Student: What is the target, and where does the binder sit?

Tutor: It is a barstar (barnase inhibitor) domain-containing protein from Luteococcus, possibly just one domain of it. The site combines hydrophobic strand residues with charged and polar ones on nearby helices and loops. All structures and outcomes here are computed, and none has been checked by experiment.

Student: The target sequence is: MSHPFTPVDVPEKRVVAELSEDLVESLARVGEAVGLEGSAGLDELTDHLAALTEPTTLVLVGWQRMAFAEPGAWAALRAVLERAADADENFVVLHGPISRDGNAAL

The starting nanobody, numbered sequentially rather than by an antibody scheme, is: QVQLQESGGGLVQAGGSLRLSCAASGSTSDILETGWYRQAPGKEREFVAAISWLDRIYYADSVKGRFTISRDNAKNTVYLQMNSLKPEDTAVYYCAVEWLGPDFYLYWGQGTQVTVSS

Round one makes the binder edits Tyr58Arg/Asp103Ser. How does it fare?

Tutor: It ranks far lower than the start, which remains the running best. Tyr58 in CDR2 hydrogen-bonds to target Glu18 and Arg29 and lies against Ser20 and Arg65, while Asp103 has no steady contact. The variant has no reliable pose. Replacing that ring with a positive charge near two target arginines is a plausible cause, though the edits are not separated.

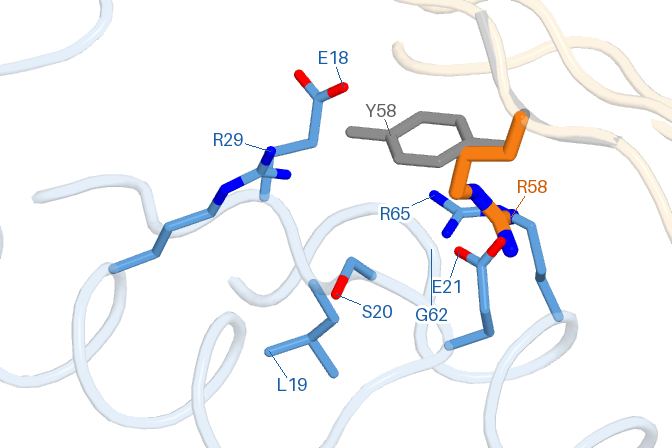
Tyr58Arg near target Glu18, Arg29 and Arg65, with the old side chain gray, the new one orange and target residues blue. Throughout, dashed lines are the polar contacts of just the one model drawn; a bond that most other predictions lack is treated as absent in the text.

Student: What about Arg56Lys/Leu100Asn/Leu106Gln?

Tutor: This is expected to be a weaker binder, and its placement is uncertain. In the running best, Arg56 rests against target Glu18 and Arg29, Leu100 against Phe5 and Val59, and Leu106 against Gln64. Making both CDR3 leucines polar may sacrifice hydrophobic contact, but any of the three edits could be responsible.

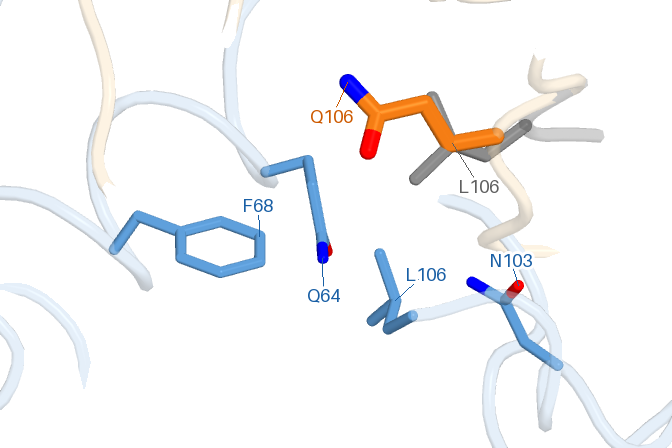
Leu106Gln near target Gln64 and Phe68.

Student: Next is Glu33Asp/Tyr105Ser.

Tutor: It scores far below the running best, with no dependable pose. Glu33 in CDR1 forms a salt bridge with target Arg65 and touches Val61, whereas Tyr105 has no steady partner. Aspartate keeps the charge but is one carbon shorter, so it may fail to reach Arg65.

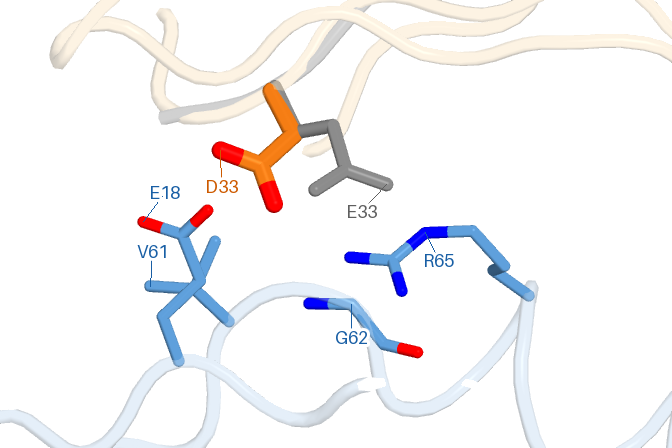
Glu33Asp near target Glu18, Val61 and Arg65.

Student: And Ser52Asp alone?

Tutor: The modelled interaction gets much weaker. Ser52 in CDR2 hydrogen-bonds to target Glu18. The variant cannot be placed with confidence, but aspartate would presumably swap a hydrogen-bond donor for a negative charge that repels the glutamate.

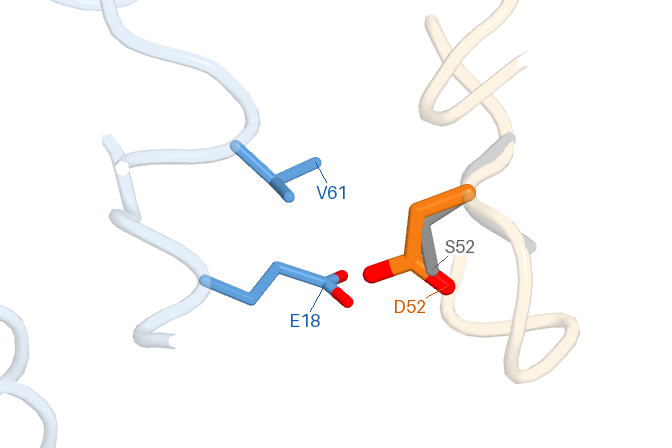
Ser52Asp near target Glu18 and Val61.

Student: How does Leu54Ile/Tyr58Phe do?

Tutor: It underperforms badly in silico and finds no convincing pose. Leu54 only grazes target Glu18. Phenylalanine at 58 keeps the ring but lacks the hydroxyl for bonding to target Glu18 and Arg29. That is the likelier loss, although the isoleucine could contribute.

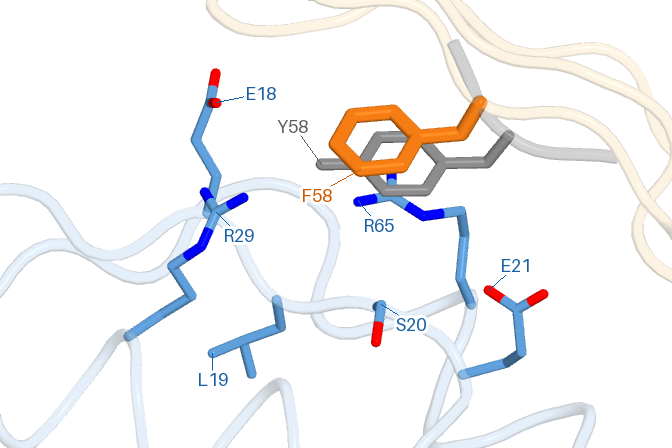
Tyr58Phe near target Glu18, Ser20, Arg29 and Arg65.

Student: Round six is Tyr105Leu.

Tutor: It ranks about level, so the start remains the running best. Tyr105 in CDR3 has no steady contact, and leucine merely brushes target Ser99. Elsewhere, binder Leu32 loses contact with target Phe5, at no apparent cost.

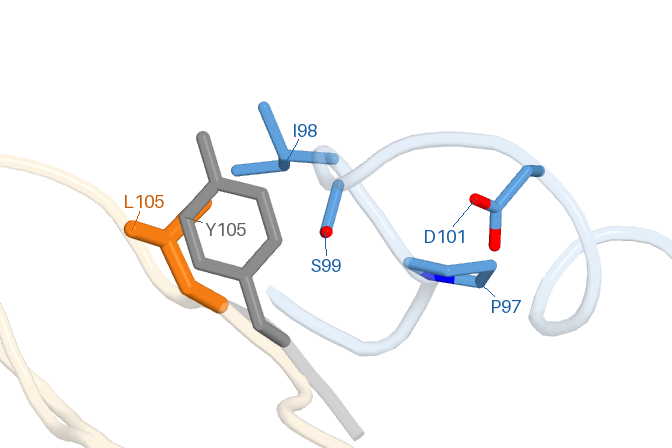
Tyr105Leu near target Pro97, Ile98 and Ser99.

Student: What happens with Asp30Ser/Phe104Tyr/Leu106Asp?

Tutor: It scores above the start and becomes the running best. Ser30 gives up a faint contact with target Phe5. Tyr104 keeps the ring's contacts with target Val59, Trp63, Leu94, His95 and Gly96, and adds a hydrogen bond to the Leu60 backbone. Asp106 still touches target Gln64 and now hydrogen-bonds to Trp63. Binder Tyr58 and Trp108 also gain contacts, with target Glu21 and Gln64 respectively. This round cannot say which edit matters.

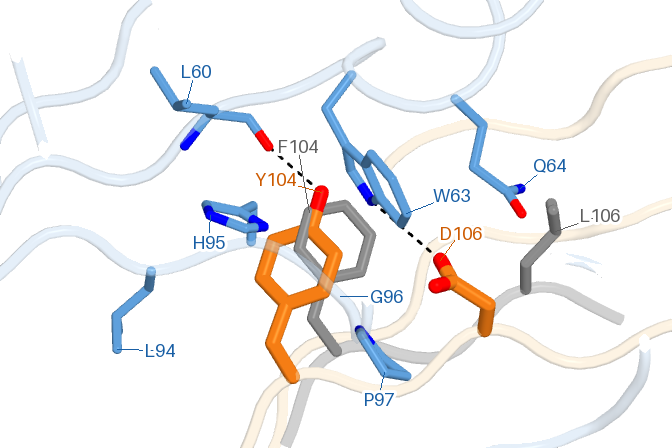
Phe104Tyr/Leu106Asp near target Leu60, Trp63, Gln64 and Leu94.

Student: What if Tyr104Phe puts the phenylalanine back?

Tutor: The predicted interaction is essentially unchanged, and the running best keeps Tyr104. Phenylalanine loses the bond to target Leu60 but keeps the other ring contacts. The hydroxyl therefore seems dispensable, which points to position 30 or 106 for the previous gain.

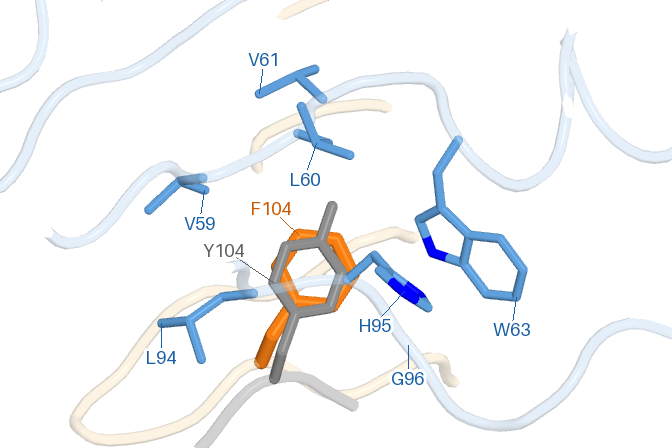
Tyr104Phe near target Val59, Leu60, Trp63 and Leu94.

Student: Then Tyr104Phe/Asp106Ala?

Tutor: This ranks higher, and both edits are carried forward. Phe104 stays among target Val59, Leu60, Trp63, Leu94 and His95. Ala106 touches Trp63 but loses aspartate's hydrogen bond to it and the Gln64 contact. Since Tyr104Phe alone is neutral, alanine probably supplies the gain. Perhaps partly burying a charge costs more than its hydrogen bond returns.

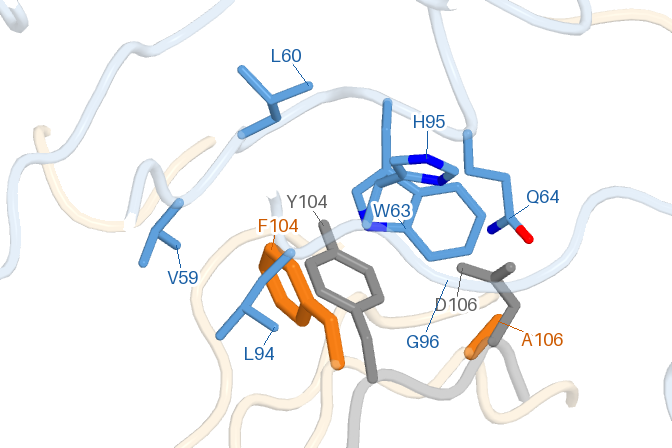
Tyr104Phe/Asp106Ala near target Val59, Trp63, Gln64 and Leu94.

Student: What does Tyr59Trp do?

Tutor: It scores about the same and is not kept. This CDR2 residue hydrogen-bonds to target Glu21 through its backbone, which tryptophan does equally well. Binder Ser52 gains some contact with target Glu18, without apparent benefit.

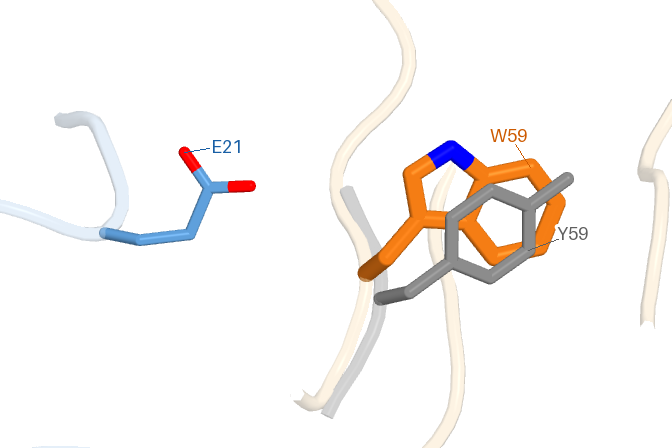
Tyr59Trp near target Glu21.

Student: And Tyr105Ser by itself?

Tutor: It outperforms the running best in silico and replaces it. Tyrosine only skims target Trp63, and serine only skims Pro97, so local contacts explain little. Elsewhere, binder Leu32 gains target Val16, Glu33 gains Val61, and framework Tyr37 moves from Arg65 and Phe68 to Ile98. The smaller residue may let the interface settle differently. This also casts suspicion on Glu33Asp in round three, though the background differs.

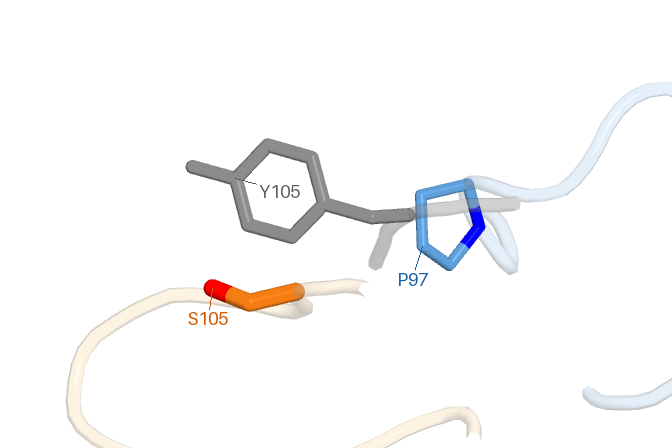
Tyr105Ser near target Pro97.

Student: Round twelve is Glu33Arg/Arg56His/Gly101Tyr.

Tutor: It ranks far lower, and no pose is trustworthy. Arg33 would face target Arg65 with a like charge in place of a salt bridge. His56 would probably lose the salt bridge Arg56 now makes with target Glu18. Tyr101 replaces a CDR3 glycine whose backbone hydrogen-bonds to target Arg14. Each could do harm.

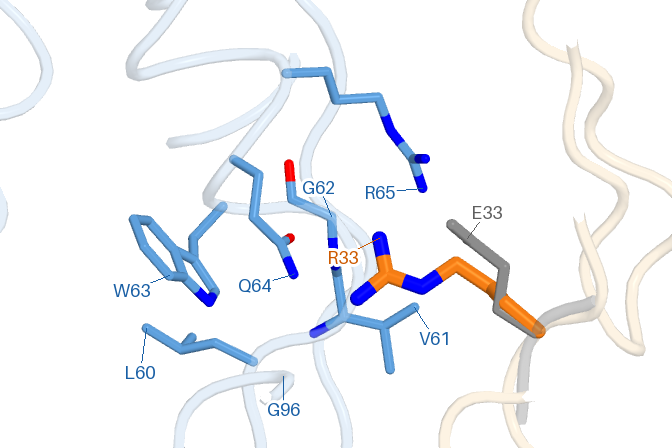
Glu33Arg near target Val61, Gln64 and Arg65.

Student: How about Tyr58Phe/Gly101Tyr/Pro102Asn?

Tutor: The result scores far below the running best, with no settled placement. The hydroxyl at 58 that bonds to target Glu18 and Arg29 is gone. Gly101 bonds to target Arg14 and Pro102 lightly touches it, so replacing both could reshape that part of CDR3. The effects cannot be disentangled here.

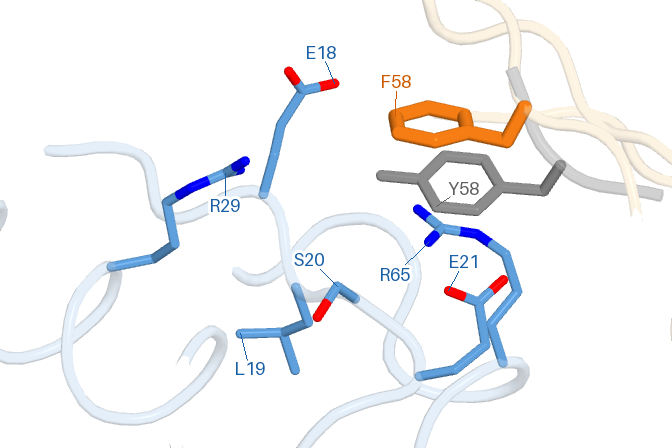
Tyr58Phe near target Glu18, Arg29 and Arg65.

Student: And Glu33Gln/Leu100Trp/Gly101Asn?

Tutor: A much weaker binder is expected, and its pose is unresolved. Glutamine has glutamate's length but no charge to pair with target Arg65. Tryptophan may crowd the space Leu100 fills against target Arg14 and Val59, and asparagine may disturb Gly101's backbone bond. No single edit can be blamed.

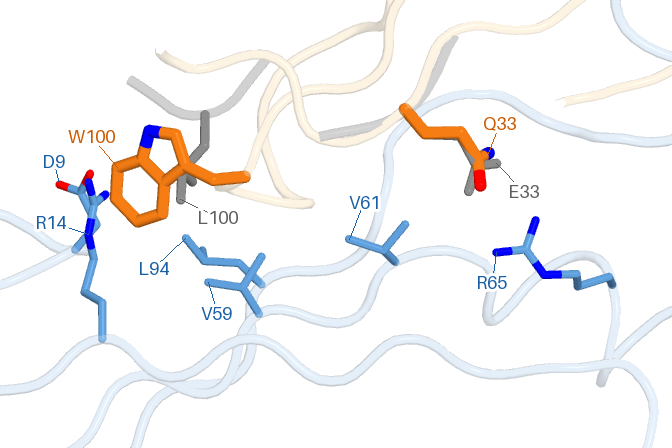
Glu33Gln/Leu100Trp near target Arg14, Val59, Val61 and Arg65.

Student: What does Gly101Tyr do alone?

Tutor: The modelled interaction weakens sharply, leaving no credible pose. Gly101 bonds to target Arg14 through its backbone, so it may need a conformation or a close approach that a side chain hinders. This edit alone could account for rounds twelve and thirteen, which therefore say little about their other edits.

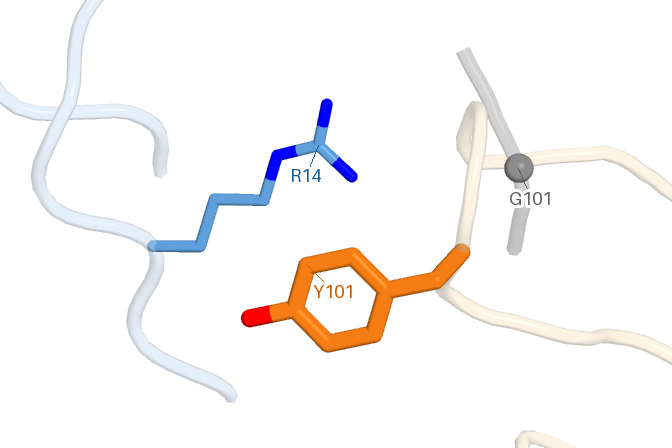
Gly101Tyr near target Arg14.

Student: Next comes Leu32Tyr/Trp53Tyr.

Tutor: It underperforms the running best in silico. Both tyrosines still touch target Val16 and Val61, but position 53 loses tryptophan's contact with Glu18. Binder Tyr58 also loses packing against target Glu18 and Ser20. The pair seems to loosen the fit around Glu18, though either edit could be the cause.

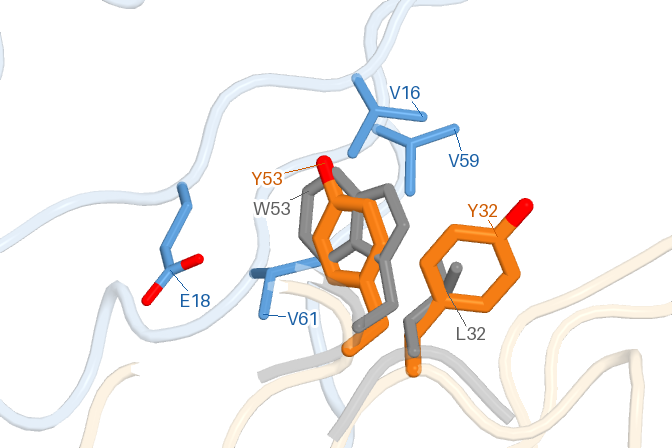
Leu32Tyr/Trp53Tyr near target Val16, Glu18 and Val61.

Student: And Leu32Gly/Leu100Glu?

Tutor: It ranks far lower and cannot be positioned reliably. Leu32 covers target Val16 and Val61, and Leu100 lies against Arg14 and Val59. Glycine removes one hydrophobic side chain, and glutamate puts a charge beside a valine. Any attraction to Arg14 apparently fails to make up for the combined loss.

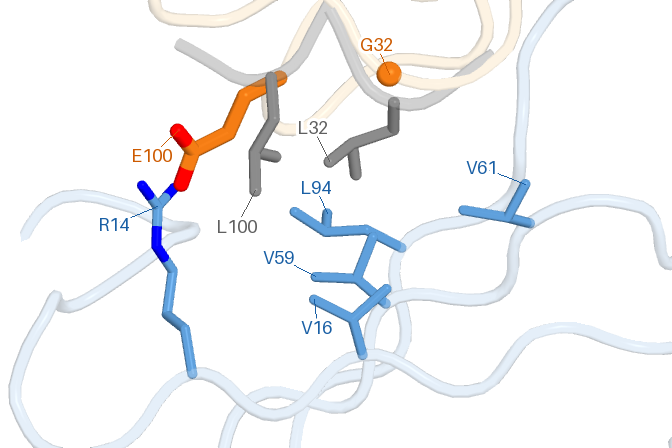
Leu32Gly/Leu100Glu near target Arg14, Val16, Val59 and Val61.

Student: Which design is best overall?

Tutor: The one from round eleven, carrying Asp30Ser/Tyr105Ser/Leu106Ala relative to the start. It ranks far higher than the start, and its interface is confidently predicted. Its sequence is: QVQLQESGGGLVQAGGSLRLSCAASGSTSSILETGWYRQAPGKEREFVAAISWLDRIYYADSVKGRFTISRDNAKNTVYLQMNSLKPEDTAVYYCAVEWLGPDFSAYWGQGTQVTVSS

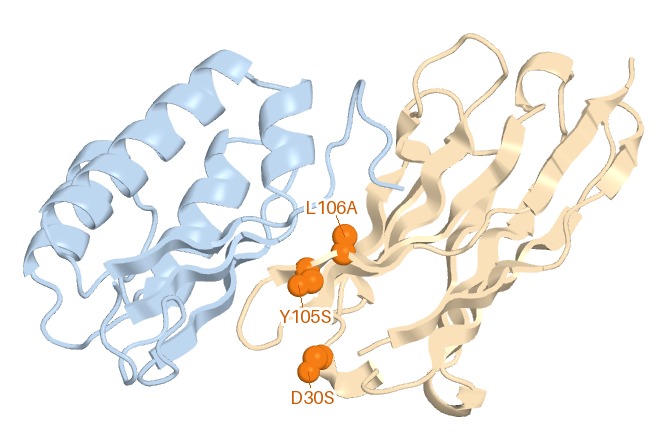
The final complex, with the target pale blue, the binder pale orange and the side chains that differ from the start as orange spheres.

Student: So what does this target want from a binder?

Tutor: The predictions favor hydrophobic cover for target Val16, Val59, Val61 and Leu94, supplied by binder Leu32, Trp53, Leu100 and an aromatic ring at 104. Around it they favor matched polar partners: Glu33 for target Arg65, Ser52 and Arg56 for Glu18, Tyr58 for Glu18 and Arg29, and the Gly101 backbone for Arg14. Near target Pro97 and Ile98, small uncharged residues do best, serine at 105 and alanine at 106.

The clearest things to avoid are a negative charge at binder position 52 and a bulky residue at 101. The predictions also disfavor changing Glu33, removing the Tyr58 hydroxyl or making Leu100 polar, though those edits only appear in combination.